Shaping a nanobody against a blue copper domain protein

Our target is a blue (type 1) copper domain-containing protein from Kordiimonadales: MMTTLSRSALLRLAALLTLGAPAWAADHVVSQQGRRFHPSEIAIKAGDTVTISNDDEFLHHVYIKGEGMEYDSGGQPIGTSLTIPFPAKGVFEVRCDIHPKMRLTVTVE

Our starting binder is a nanobody of 120 residues: QVQLQESGGGLVQPGGSLRLSCAASGSISSFNVVGWYRQDPGKGRELVALINDGGITAYAGSVKGRFTISRDNAKNTVYLEMSSLKPEDTAVYYCNAILRIGVGRTGSFWGQGTQVTVSS

This is the structural model for those sequences.
Amino acid sequence: MMTTLSRSALLRLAALLTLGAPAWAADHVVSQQGRRFHPSEIAIKAGDTVTISNDDEFLHHVYIKGEGMEYDSGGQPIGTSLTIPFPAKGVFEVRCDIHPKMRLTVTVE
Amino acid sequence: QVQLQESGGGLVQPGGSLRLSCAASGSISSFNVVGWYRQDPGKGRELVALINDGGITAYAGSVKGRFTISRDNAKNTVYLEMSSLKPEDTAVYYCNAILRIGVGRTGSFWGQGTQVTVSS
């Protein structure tokens, strides 16, 4: 079993080959379409990623503010995606400041 | 195999500047997200800055306006320009690369870290 080959890996660190194994995480896809997030609520594990696509024909924005964290994509162009890691537990509201009713709730457990 | 190596850390006085570099052994243009995290003793790793494969950047609120992330795909290097440094910026800084793999999965690759100390 390869886990023993990489016995130098520490629990707090991901990634290893000579130094540590790569950490695998789920990637949760969310679409911005029709001025809404699809889905608008997700539950993920700490260390997972969320990939947010702009599937509308106009500019969007990904904004997150919380304790010890602020994430501001600026204008997100048409047809682009932004992958955002969530390393810490908590409840995060993602919004688009261009379209104030757009809300995505990310619960990180 | 992806290997990341940070450099550019050190001791600096408050108000000073540093440039961190993260050299990758593979092509960084293949990663969906590259970025910087930092860790205080006894705490988890905190996001500092990200840059995606389309050049969109994101910053932690505590560093916005003071730090700038960039990437140079030709040199396989990600940079963090740090200015107006404060004692609160003291931490080990880690480079991170994220690659979407398979259906609904990402892989995360980390460097070994470089120490930044802001102190008089």

The site lies mostly on the target's strands. The nanobody's CDR3 runs along target residues W24 to D27 and reaches T49, while CDR1, CDR2 and the framework meet a patch spanning E70 to S73 and S81 to P87. Numbering is sequential along each chain and follows no antibody scheme.

None of these binders was made or assayed, so every structure and binding effect is a prediction. We compare each candidate with the baseline, the best design up to that point.

We begin with R105Y and S108Y in CDR3, and the candidate ranks far worse. Both original residues only graze the target, between P22 and D27. With two tyrosines there, the model cannot place the nanobody reliably, perhaps because the rings lack room.

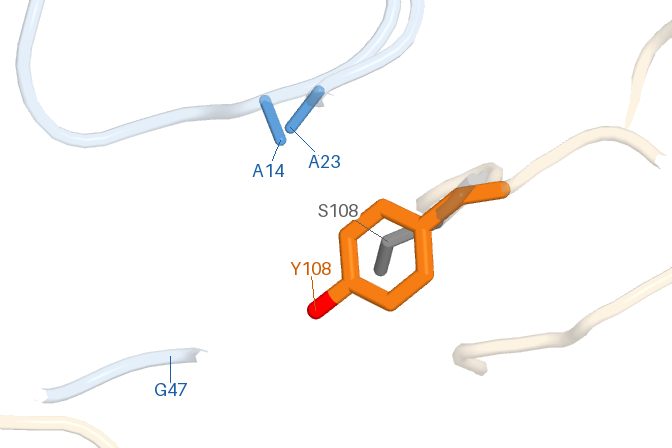
S108Y near target A14, A23 and G47, with the old side chain in gray, the new one in orange and target residues in blue. Dashes in these pictures mark polar contacts in a single prediction; the discussion ignores those that don't recur across predictions.

Next come R100G and F109L, which sharply reduce predicted binding. The binder's R100 forms a salt bridge with target D27, whereas F109 has no lasting contact. The binding mode becomes uncertain, and removing the side chain at 100 is the likelier cause.

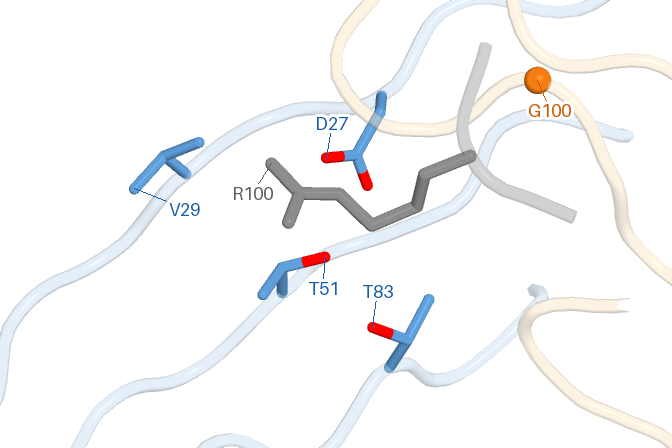
R100G with target D27, V29, T51 and T83.

With L50M in CDR2 and I98L in CDR3, the nanobody badly underperforms in silico. Both original side chains rest on target P85, and I98 also meets T49. The replacements are still hydrophobic, yet no dependable complex emerges, which suggests that shape matters here.

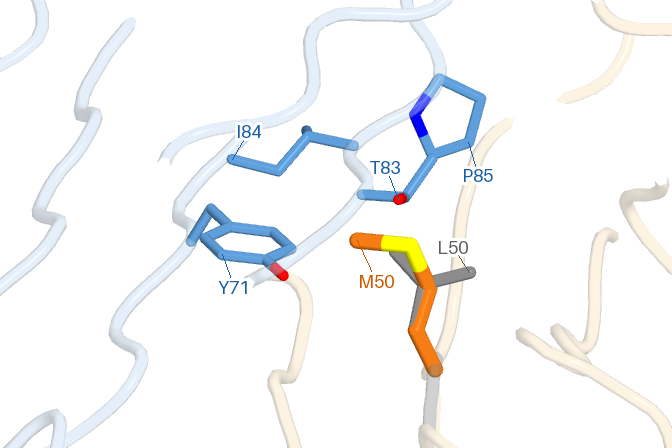
L50M with target Y71, T83, I84 and P85.

Pairing R100T with G104S is predicted to weaken binding greatly. In the baseline both positions hold target D27, one by charge and the other through the backbone. The candidate has no settled placement, and we cannot separate the two effects.

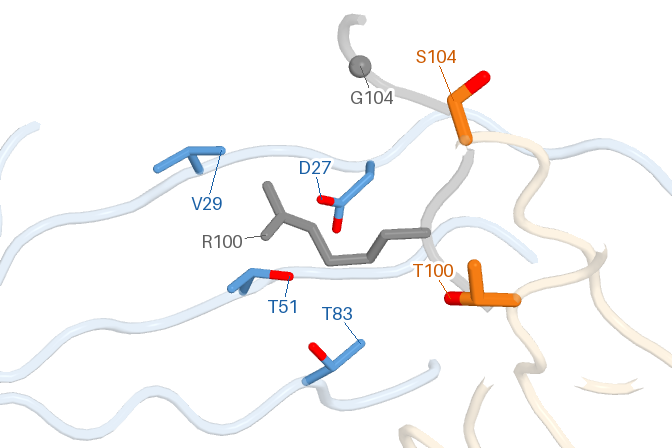
R100T and G104S with target D27, V29, T51 and T83.

The combination of N52D and T106V ranks far worse. N52 in CDR2 hydrogen-bonds to the backbone of target S81, and T106 in CDR3 pairs its backbone with target A25. Aspartate gives up a hydrogen-bond donor and adds charge, which may be why the docking becomes unreliable.

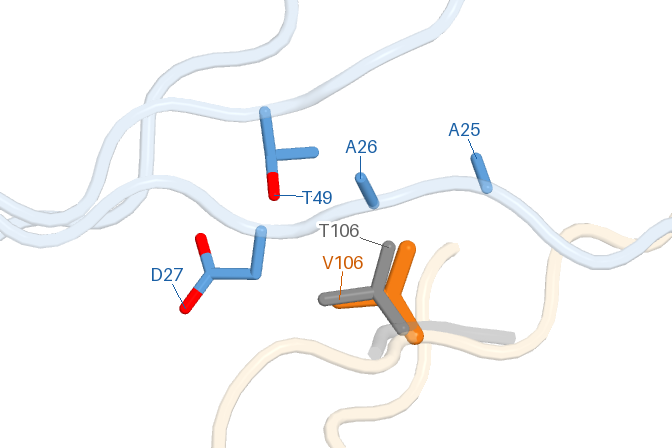
T106V with target A25, A26, D27 and T49.

In CDR1, N32F makes the nanobody less likely to bind, by the model. N32 only brushes target T83, so its contacts do not explain why phenylalanine leaves the complex ill defined.

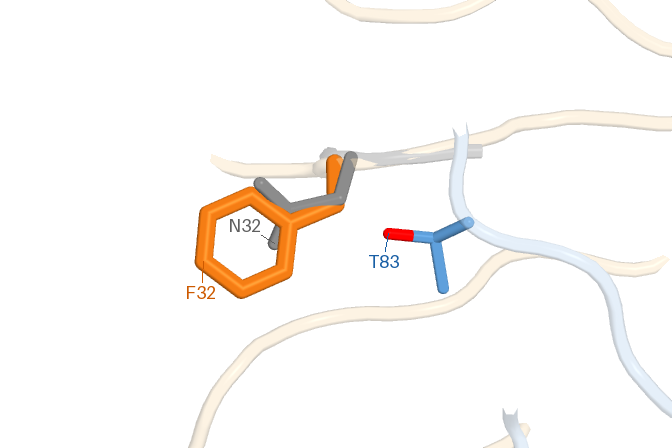
N32F beside target T83.

Now take N52R with R100S: predicted binding falls steeply. These mutations replace the side chains that engage target S81 and D27, and no convincing arrangement remains. Disturbing both patches at once may be too much.

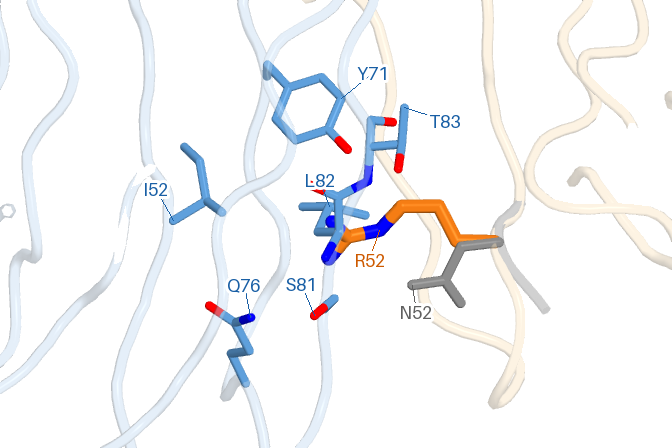
N52R with target Y71, S81, L82 and T83.

F109R, late in CDR3, leaves predicted binding essentially unchanged. Neither side chain keeps hold of the target, which fits a tolerant position. The binder's R105 comes to lie on target W24, without evident benefit, and we keep the starting design.

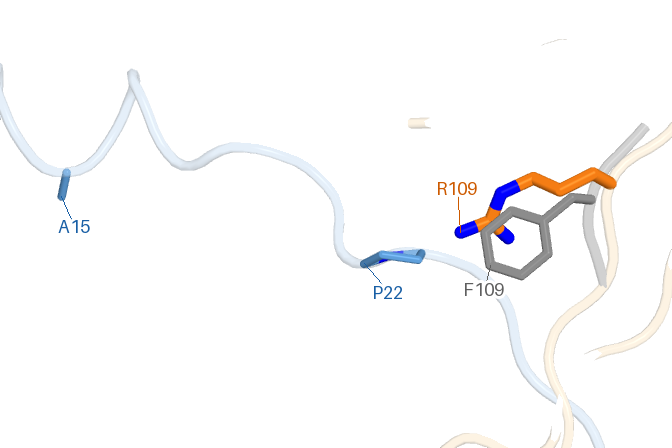
F109R with target A15 and P22.

T106V on its own ranks about level with the baseline. Valine is close to threonine in shape, and it preserves the backbone bond to target A25 and the packing on D27. So the earlier loss with N52D and T106V probably comes from the aspartate, or from the pairing.

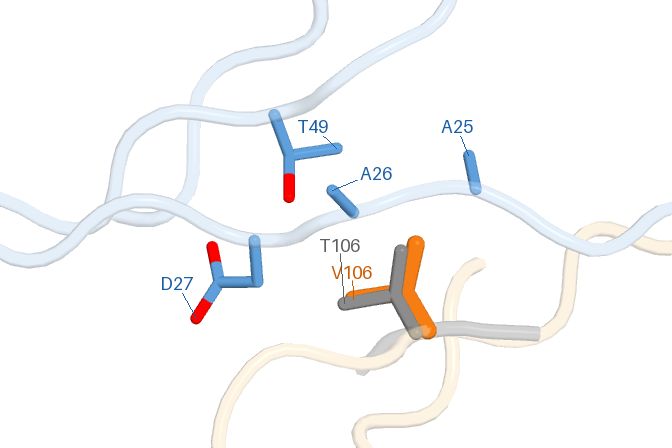
T106V alongside target A25 to D27 and T49.

At the same position, T106R greatly reduces predicted binding. Threonine fits against target D27 and T49, but with arginine the model finds no trustworthy fit. Since valine is tolerated, we can infer that this spot suits a compact residue, even with an acid nearby.

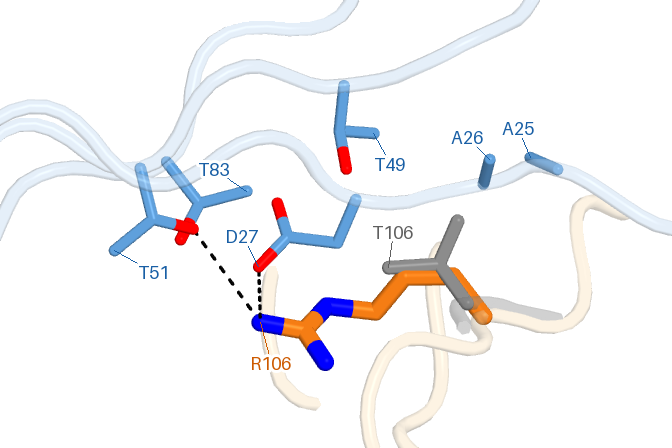
T106R with target A25, D27, T49, T51 and T83.

Back in CDR2, L50T ranks better and becomes the baseline. Leucine presses on target P85, while the smaller threonine hardly reaches it, and the nanobody shifts on the target. The gain may come from that repositioning.

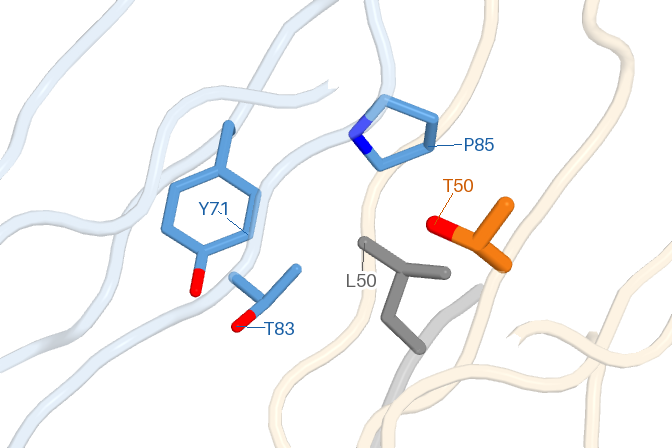
L50T with target Y71, T83 and P85.

Adding G107A in CDR3 improves predicted binding. Glycine just skims target A23, whereas alanine lies against P22 and W24, whose rings offer a plausible home for a methyl group. Elsewhere, binder Y37 moves from target P87 to P85, L47 meets target Y71, and N52 recovers its bond to target S81. We carry G107A forward with L50T.

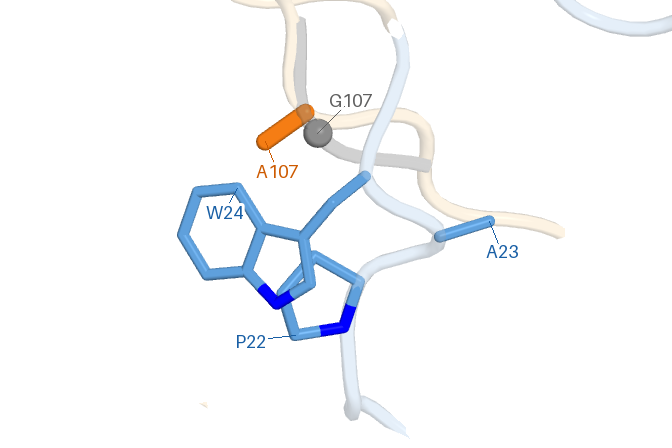
G107A with target P22, A23 and W24.

R100N together with T106I underperforms in silico. N100 hydrogen-bonds to target D27, T51 and T83, but the salt bridge and the arginine's packing are gone. I106 keeps the backbone bond to target A25 and loses threonine's hydrogen bond to T49. The contacts just gained by binder Y37, L47 and N52 also disappear, so several losses may contribute.

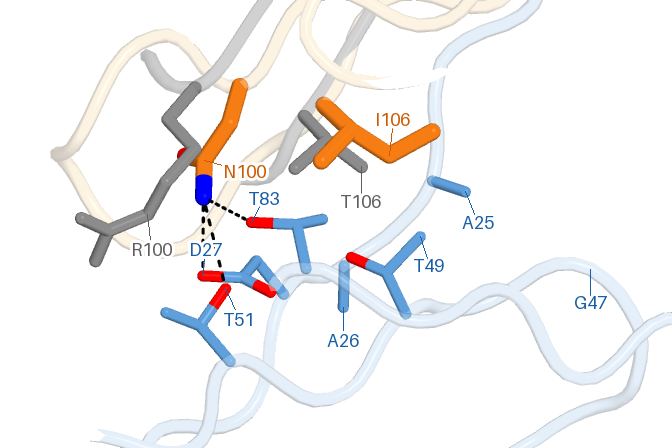
R100N and T106I with target A25, D27, T49, T51 and T83.

The next candidate carries T50L and N52Y, and it is predicted to strengthen binding. The restored leucine now rests on target Y71. The tyrosine trades the bond to target S81 for packing on L82 and T83, plus hydrogen bonds to Y71 and the T83 backbone. That broader coverage plausibly helps, although neither mutation is isolated. Both enter the baseline.

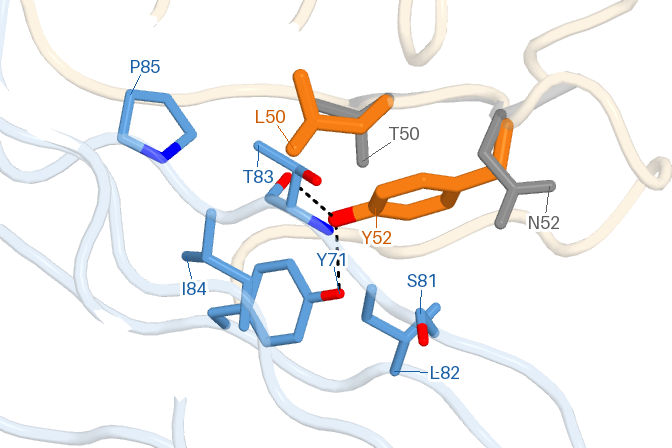
T50L and N52Y with target Y71 and S81 to P85.

With S108N in CDR3, predicted binding is reduced. Serine and asparagine both pair their backbone with target A23, and asparagine adds packing there. The contacts offer no explanation for the drop, and serine stays.

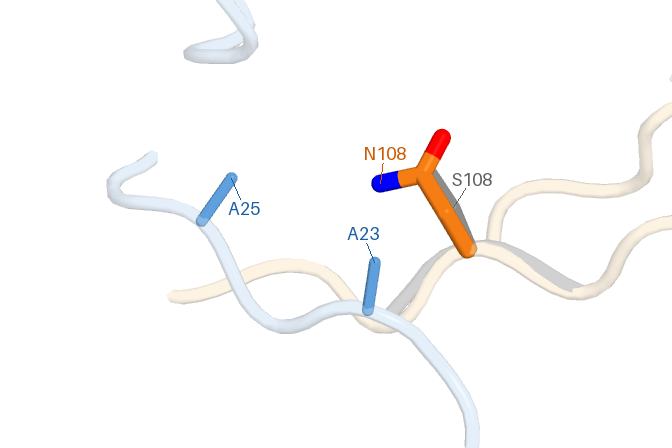
S108N with target A23 and A25.

R100M with G104S makes no clear difference to the ranking, and the baseline stands. Methionine lies against target D27 in place of the salt bridge, and S104 keeps the backbone bond to that residue. Set beside the candidates with glycine, threonine, serine or asparagine at 100, this hints that length matters as well as charge, though the partner mutations and baselines vary.

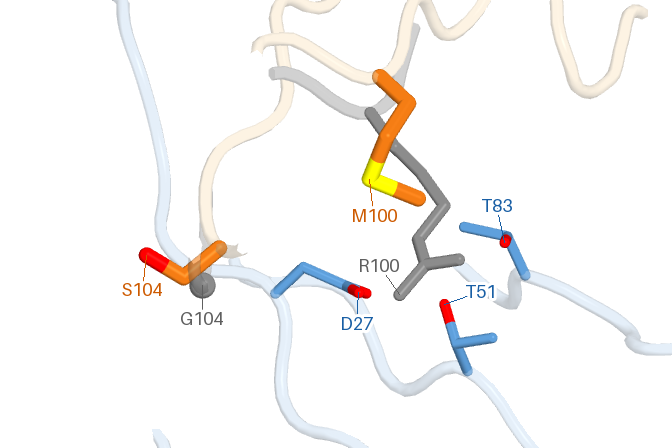
R100M and G104S with target D27, T51 and T83.

A58L in CDR2, combined with F109D, outperforms the baseline in silico, and both mutations are kept. Alanine touches target Y71 alone, while leucine also reaches S73 and I84. D109 gives up the contact that phenylalanine has by now made with target P22. Around target Y71, binder L47 gains a backbone hydrogen bond and A60 gains packing, as L50 and Y52 let go. Fuller packing by the leucine is a reasonable explanation, but D109 may contribute.

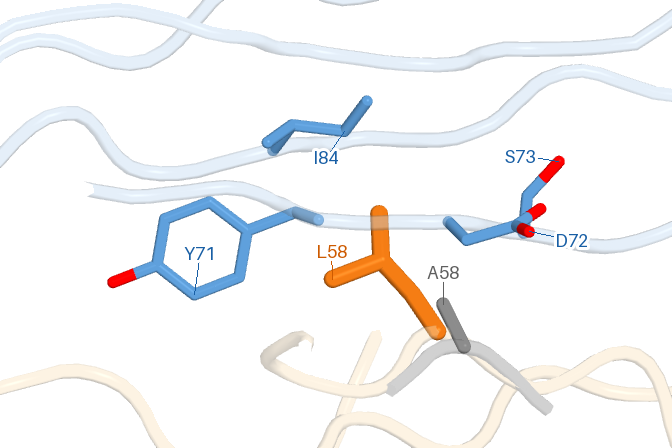
A58L with target Y71, D72, S73 and I84.

That candidate is our best overall. It differs from the start by N52Y, A58L, G107A and F109D, ranks far better, and has a confidently predicted interface. Its sequence is: QVQLQESGGGLVQPGGSLRLSCAASGSISSFNVVGWYRQDPGKGRELVALIYDGGITLYAGSVKGRFTISRDNAKNTVYLEMSSLKPEDTAVYYCNAILRIGVGRTASDWGQGTQVTVSS

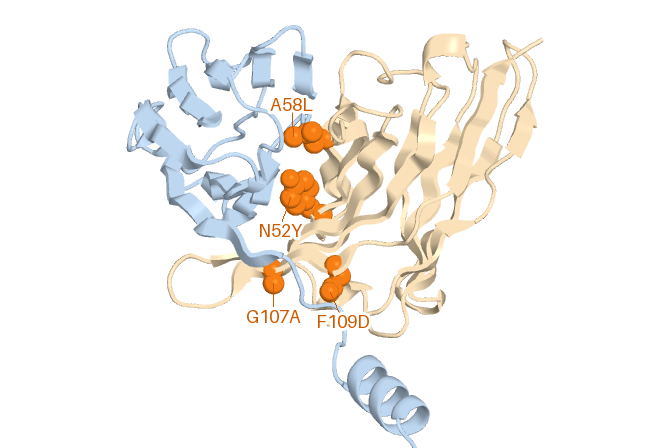
The final complex, with the target in pale blue, the binder in pale orange and side chains that differ from the start as orange spheres.

So what does this target want? Along its A23 to D27 strand, the predictions favor a CDR3 that pairs through the backbone at binder positions 104, 106 and 108. They prefer a compact threonine or valine at 106, alanine at 107 against target P22, and serine at 108. At 100 they favor a long side chain reaching target D27, with arginine retained and methionine apparently tolerated.

On the other patch, the best-ranked design puts an aromatic residue at binder position 52 over target L82 and T83, and a leucine at 58 against Y71 and I84. It also keeps I98 on target T49 and P85, and the salt bridge from K64 to target D72. The choice at binder position 50 seems to depend on its neighbors, and 109 accepts either charge.

The predictions argue against arginine at 106, phenylalanine at 32 and asparagine at 108. With less certainty, because those mutations come in pairs, they also disfavor short residues at 100, charged residues at 52, tyrosines at both 105 and 108, and L50M combined with I98L.